User: The target is an HPr domain-containing protein from Eubacteriales.

Target sequence: MSEMMIKFQNPEEVLDFVNKVAKYPFNMDMKRGRFVVDAKSILGIMNLGFNNPIELKIYDEDCEELKQEISKYAAA

Starting nanobody, numbered sequentially along the chain: EVQLVESGGGLVQPGRSLTLSCAASGFTLAGSGKGWYRQAPGKQRELVAAIVGGYIVYADSVKGRFTISRDNAKNSIYLQMNSLRPEDTALYYCAAHEIGEYGPYWGQGTQVTVSS

The predicted pose of the binder on its target:
């Protein structure tokens, strides 16, 4: 399992993110506070809101290609 | 029991219009992320339109032609589809993601076929 912090400014960024992650077969969760959603659910991610750090959990040890592809959404 | 029921699909000629409806039961759409997806044969399911919070979003391929709307009193959402093209042919799904739930609810789909 790998983790990274991510943030979205607008719905278009969420659409781009989901299009990229949907290509990968492994599971991914997003968490903000007590809320956990499927990271492949556009509606769920948008429910978490914008301009907030979100924890992304990637359930695969070898996910460097994915991390590079979504690196522009990484939060500090 | 949670249920989403789509209706309004059919066979139409290019350039015509259809209105899809989705009625929800067992939960309230007003507080949920909600929208329409579609899946053409041999393709992945894709978002068509969504309402989440104060945001409405459309896929680029349907902007200006499709309009999502809601009627909270009827616990329903709608998709007005104008200027239909053959590439709009797909099984159209209603989806909703209730806050606090891990994943979305899905309807069974309603077929839209755009052909001469």

Advisor: Every structure and outcome here is a computed prediction, with nothing measured in an assay.

User: What do E98T, E101M and Y102N in the binder's CDR3 do in the first round?

Advisor: The design ranks far worse than the start, which remains the current lead. Binder Y102 lies against target D29, V36, V37 and D38 and hydrogen-bonds to D29, whereas N102 keeps only a backbone-to-backbone bond with D38. Binder positions 98 and 101 just graze the target before and after, so losing the tyrosine is the likeliest cause.

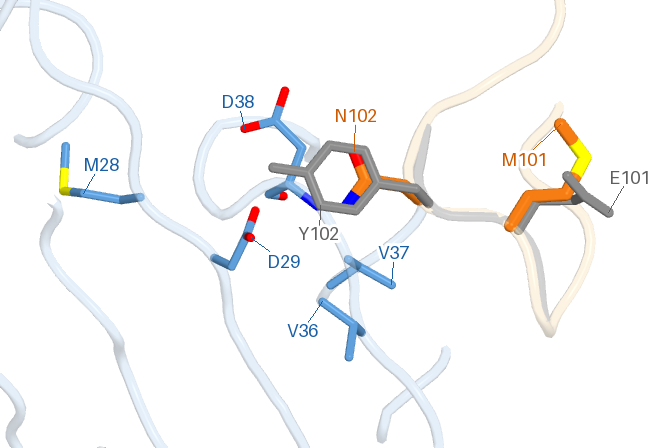
Y102N and E101M near target D29 and V36 to D38, with old side chains gray, new ones orange and target residues blue. The close-ups each come from a single predicted structure, whose polar contacts are dashed; some don't hold up in repeat predictions, and the text doesn't count them.

User: What about G33H in CDR1?

Advisor: The modelled interface deteriorates sharply. The backbone of binder G33 hydrogen-bonds to N47 on a target helix, and with histidine there the nanobody can no longer be placed reliably. A backbone this close to the target probably leaves too little room for a rigid ring.

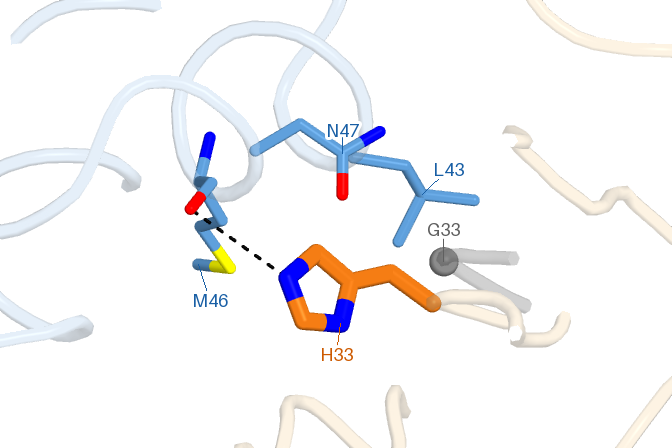
G33H beside target L43, M46 and N47.

User: And Y55F in CDR2?

Advisor: The ranking is about the same, so the binder keeps Y55. Either ring rests against target P11 and F50, which suggests that this hydrophobic patch uses the aromatic surface and has little need of the hydroxyl.

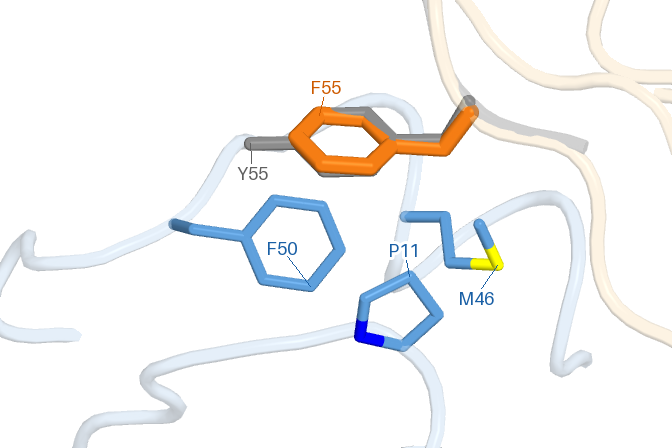
Y55F with target P11, M46 and F50.

User: How does G33Q fare?

Advisor: It ranks worse. The glutamine reaches target L43, M46 and N47 and hydrogen-bonds to N47. Elsewhere, though, binder V52 leaves target N47, binder V57 leaves target P11, and binder H97 loses its bond to target S41. The longer side chain seems to make its own contacts at the expense of the surrounding fit.

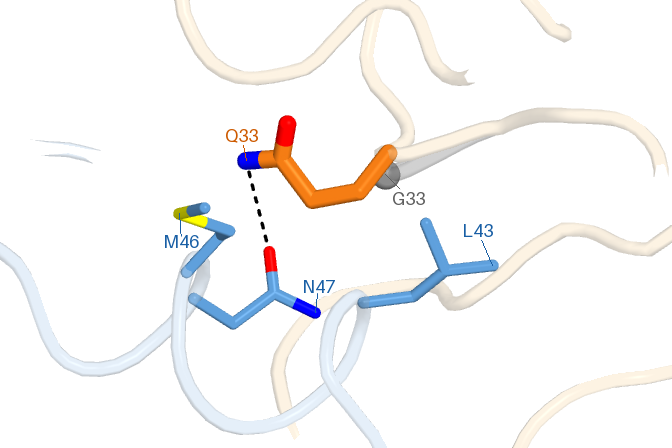
G33Q next to target L43, M46 and N47.

User: What happens with G35W in CDR1, plus G100D and Y102V in CDR3?

Advisor: This variant ranks far worse. No dependable binding arrangement emerges, so its contacts cannot be read. In the current lead, binder G35 and G100 only brush target L43 and F35, respectively. Replacing glycines could crowd or strain the loops, and valine lacks the ring and hydroxyl of binder Y102, but these effects cannot be separated.

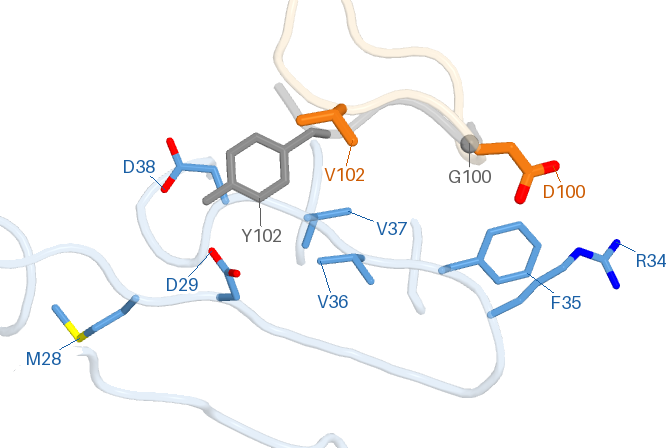
Y102V and G100D laid onto the current lead's pose, near target D29 and R34 to D38.

User: What comes of K34V in CDR1 with E101Y and P104N in CDR3?

Advisor: The modelled interface holds about level, and the changes are not kept. Binder positions 34 and 101 stay marginal. Unlike proline, binder N104 hydrogen-bonds to target S41. Binder H97 gains a bond to target N47 but gives up its bond to S41 and its contact with V37, while binder G33 loses its bond to N47. Gains and losses may simply cancel.

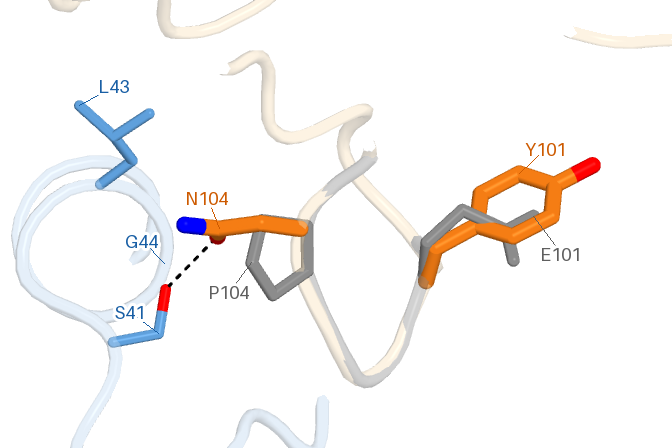
P104N and E101Y, shown with target S41, L43 and G44.

User: How about Y55H with the CDR3 changes I99R and Y102K?

Advisor: Together they rank worse. Binder H55 still meets target P11 and F50, but R99 hardly reaches target N47, where the isoleucine sat snugly. Binder K102 forms a salt bridge with target D29 and keeps the backbone bond to D38, yet loses the tyrosine's packing along the strands. Charge pairing apparently does not make up for the lost contact surface.

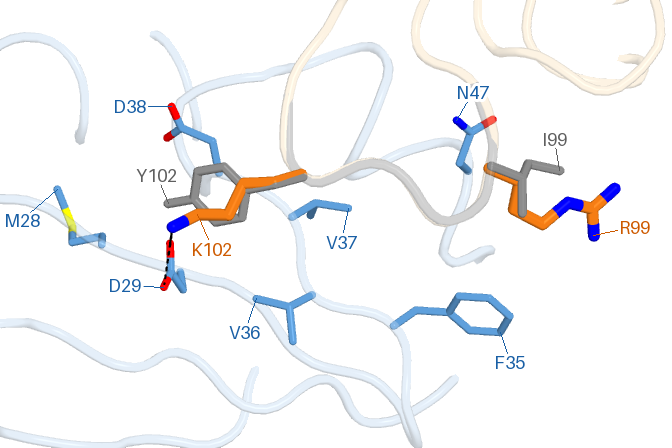
Y102K and I99R with target D29, F35 to D38 and N47.

User: What does H97Y in CDR3 do alone?

Advisor: It ranks far worse. Binder H97 nestles against target V37, L43 and G44, with hydrogen bonds to S41, the G44 backbone and, through its own backbone, N47. Tyrosine fills the same site without those bonds, and binder G33, V52 and I99 all lose their hold on target N47. The longer side chain may prop the surfaces apart.

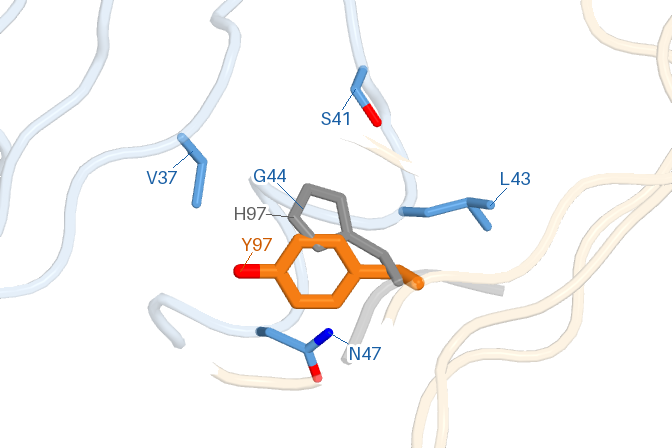
H97Y among target V37, S41, L43, G44 and N47.

User: And E101I by itself?

Advisor: There is no real difference in rank, and the binder keeps E101. Glutamate and isoleucine both merely skim target V36 and V37, so the chemistry here seems to matter little.

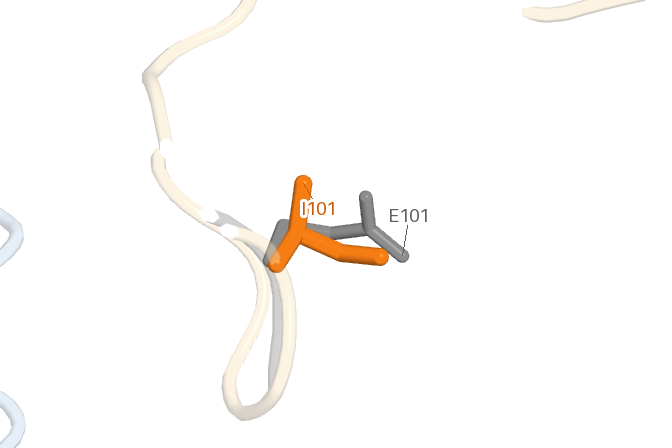
E101I, with no target residue near enough to draw.

User: What follows from S32G in CDR1 with G100Y and Y102A?

Advisor: The modelled interface deteriorates severely, and the binder's placement becomes uncertain. Binder S32 and G100 had only glancing contacts, with target N47 and F35 respectively. Stripping the Y102 ring from the target's strands is a plausible cause, although removing one glycine and adding another could also reshape the loops.

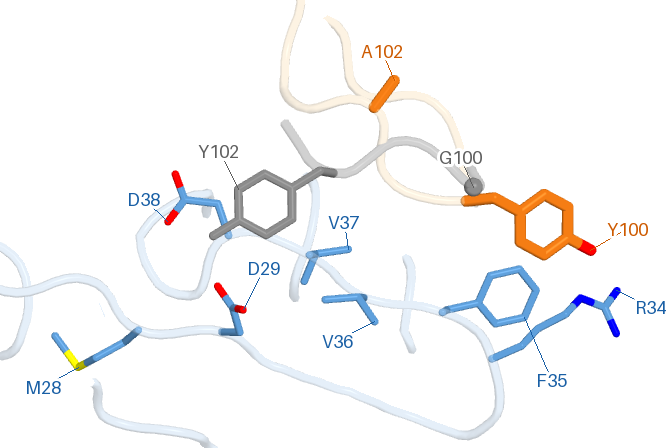
Y102A and G100Y overlaid on the current lead's pose, beside target D29 and R34 to D38.

User: What about G33A, Y55W and E98I?

Advisor: This design ranks better and becomes the current lead, carrying all three changes. Binder A33 keeps the backbone bond to target N47 and sets its methyl against L43. The broader ring of binder W55 covers target N10 as well as P11 and F50, while binder I98 stays peripheral. Binder A50 and V57 pick up target M46 and E12 respectively, though binder V52 and I99 slip off N47. The added packing at 33 and 55 probably helps, but neither change is tested alone.

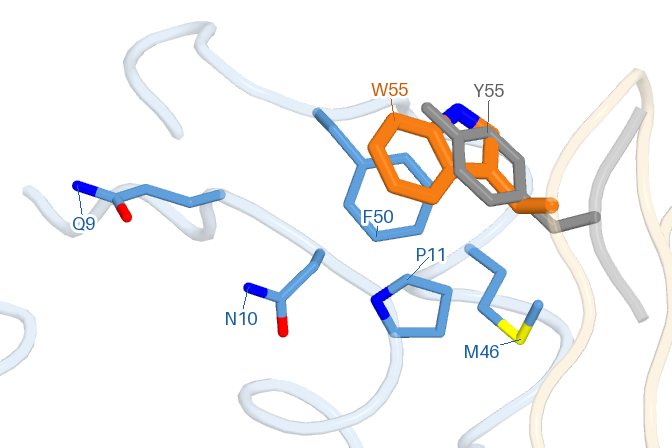
Y55W with target Q9, N10, P11, M46 and F50.

User: How do S32N, H97F and I98L compare with that design?

Advisor: They rank about even with it and are not adopted. Binder F97 loses histidine's bond to the target G44 backbone, but lies against V37, L43, G44 and N47 and, unlike the earlier tyrosine, keeps its backbone bond to N47. Binder I99 regains target N47, which N32 and L98 scarcely touch. A ring without the hydroxyl may fit here, though the accompanying changes could hide a cost.

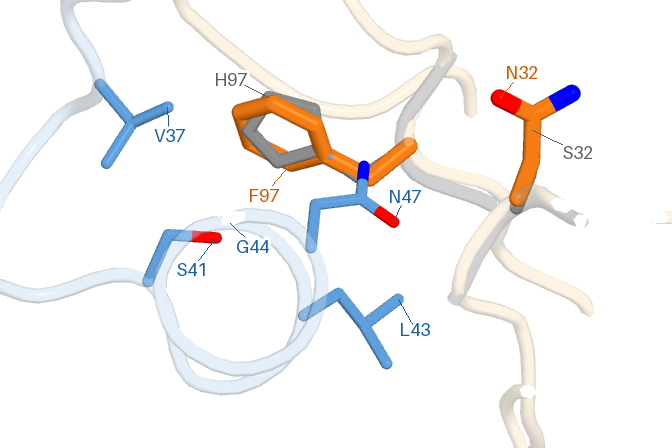
H97F and S32N near target V37, S41, L43, G44 and N47.

User: What is the effect of W55Y, H97K and I98E?

Advisor: The result ranks far worse. Binder K97 still contacts target L43 and G44, but loses V37 and the bonds to G44 and N47. Binder Y55 falls short of target N10, and binder Y102 loses its backbone bond to target D38, although I99 recovers target N47. Since 55 and 98 only revert to their starting residues, suspicion falls mainly on the flexible, charged lysine replacing a compact ring.

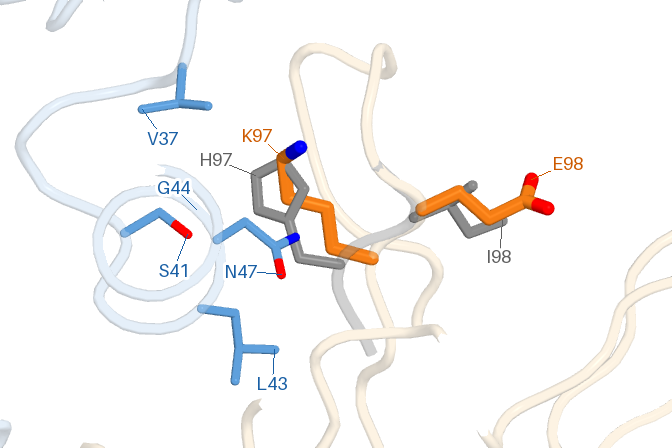
H97K and I98E with target V37, S41, L43, G44 and N47.

User: And A50R and W55M in CDR2, with Y102V?

Advisor: The modelled interface deteriorates greatly, leaving no trustworthy arrangement to inspect. The binder loses its aromatic rings over both the target's P11 patch and its strands, and a long, charged arginine replaces the alanine against target M46. Any of these could contribute.

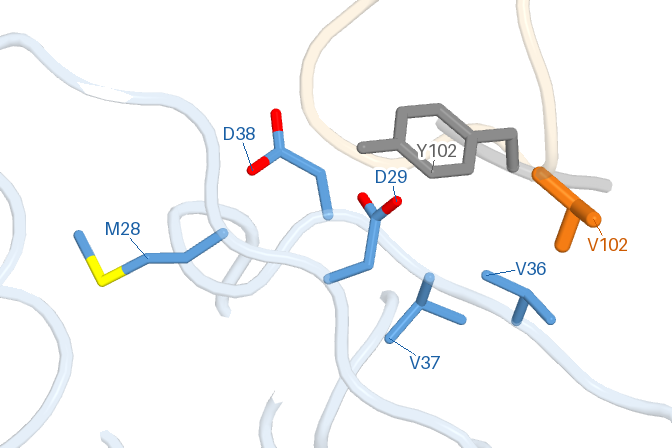
Y102V beside target M28, D29 and V36 to D38.

User: What do G35V, V57W and H97Y give, one in each CDR?

Advisor: They rank far worse, and the predicted placement is again unreliable. H97Y was already damaging alone in the starting design. Extra bulk at binder 35, near target L43, and at binder 57, against target P11 and E12, may add crowding.

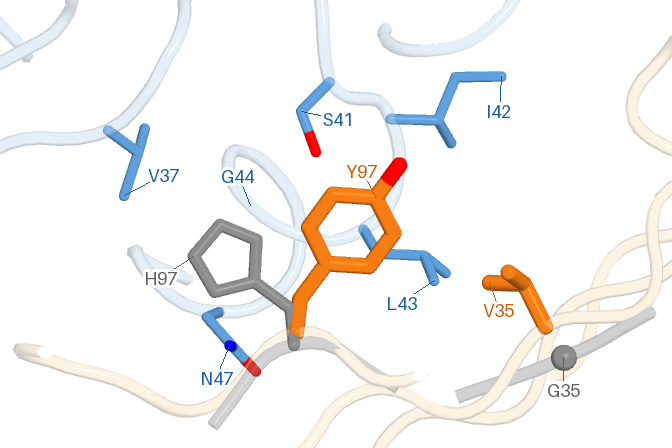
H97Y and G35V laid onto the current lead's pose, with target V37, S41 to G44 and N47.

User: How does a round with A30E in CDR1, G54E in CDR2 and P104D go?

Advisor: The modelled interface improves, and all three changes enter the current lead. Binder D104 hydrogen-bonds to target S41, a carboxylate being a natural acceptor for a serine hydroxyl. Binder H97 gains a bond to target N47 while losing V37 and its bond to the G44 backbone. Binder E30 and E54 make no lasting contact. Asparagine at 104 also bonded to S41 without an overall gain, so that bond may not be the whole explanation, and the added negative charge could matter too.

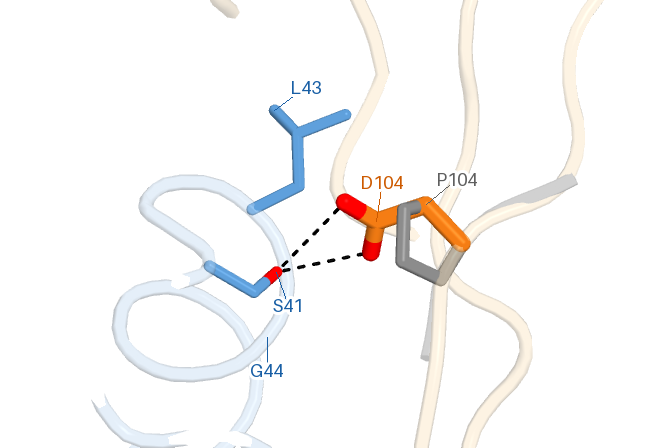
P104D with target S41, L43 and G44.

User: What about K34F, I98Q and Y102L?

Advisor: That combination ranks worse. Binder L102 keeps target V36 and V37 and the backbone bond to D38, but no longer reaches D29. Binder positions 34 and 98 remain at the fringe. Binder A33 loses its bond to target N47, while binder V57 gains target L15 and M46. Leucine appears to supply only part of what tyrosine offers.

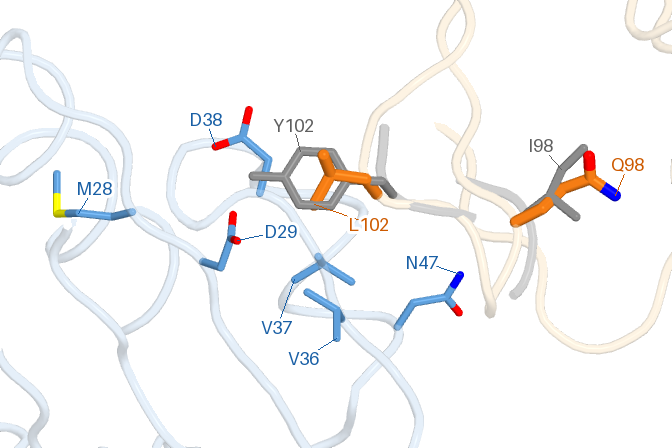
Y102L and I98Q near target D29, V36 to D38 and N47.

User: And S32N on its own?

Advisor: It ranks better and joins the current lead. Serine and asparagine both only graze target N47, so the contacts do not explain the gain.

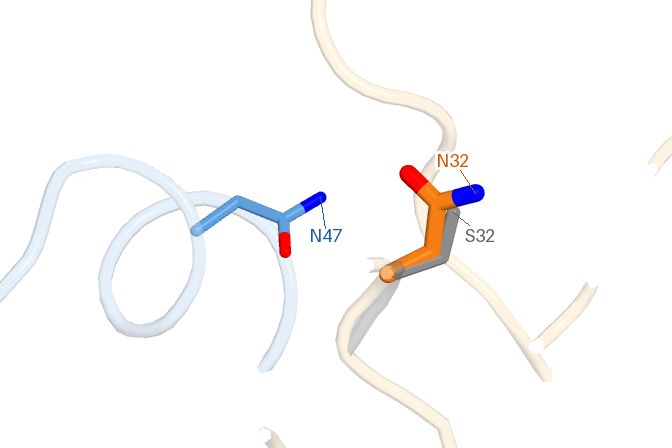
S32N beside target N47.

User: Which design is best overall?

Advisor: That latest one, which ranks far better than the start and has a confidently predicted interface. It carries A30E, S32N, G33A, G54E, Y55W, E98I and P104D.

Final sequence: EVQLVESGGGLVQPGRSLTLSCAASGFTLEGNAKGWYRQAPGKQRELVAAIVGEWIVYADSVKGRFTISRDNAKNSIYLQMNSLRPEDTALYYCAAHIIGEYGDYWGQGTQVTVSS

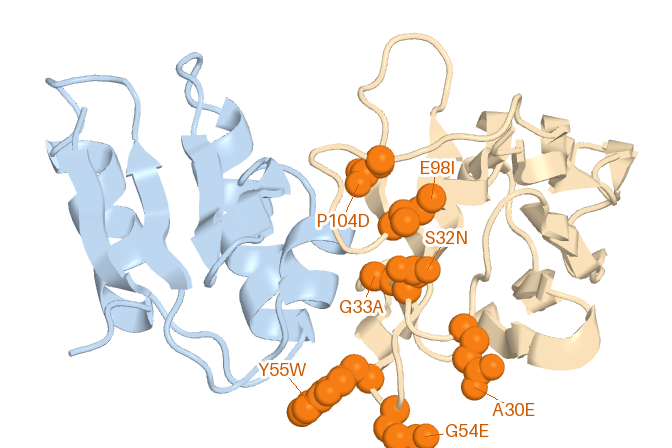
The whole final complex, with the target pale blue, the binder pale orange and side chains that differ from the start as orange spheres.

User: What does this target want from a binder?

Advisor: The predictions favor a close fit along the target helix from I42 to N47. That means a small residue such as alanine at binder 33, with its backbone bonded to target N47, and a compact ring at binder 97, histidine or possibly phenylalanine. Binder A50, V52 and I99, with framework Y37 and L47, add packing along this helix.

On the target's strands they favor binder Y102, which combines broad packing with bonds to target D29 and D38. Every design replacing it ranks worse, though always with other changes present. Target P11 and F50 suit an aromatic residue at binder 55, with tryptophan reaching furthest, and target S41 can pair with an acceptor such as binder D104. Asparagine is favored at binder 32 for unclear reasons, while 101 appears tolerant.

The predictions argue against large side chains at binder 33, tyrosine or lysine at 97, and giving up Y102. A new contact is no expected gain in binding if it disturbs the fit around it.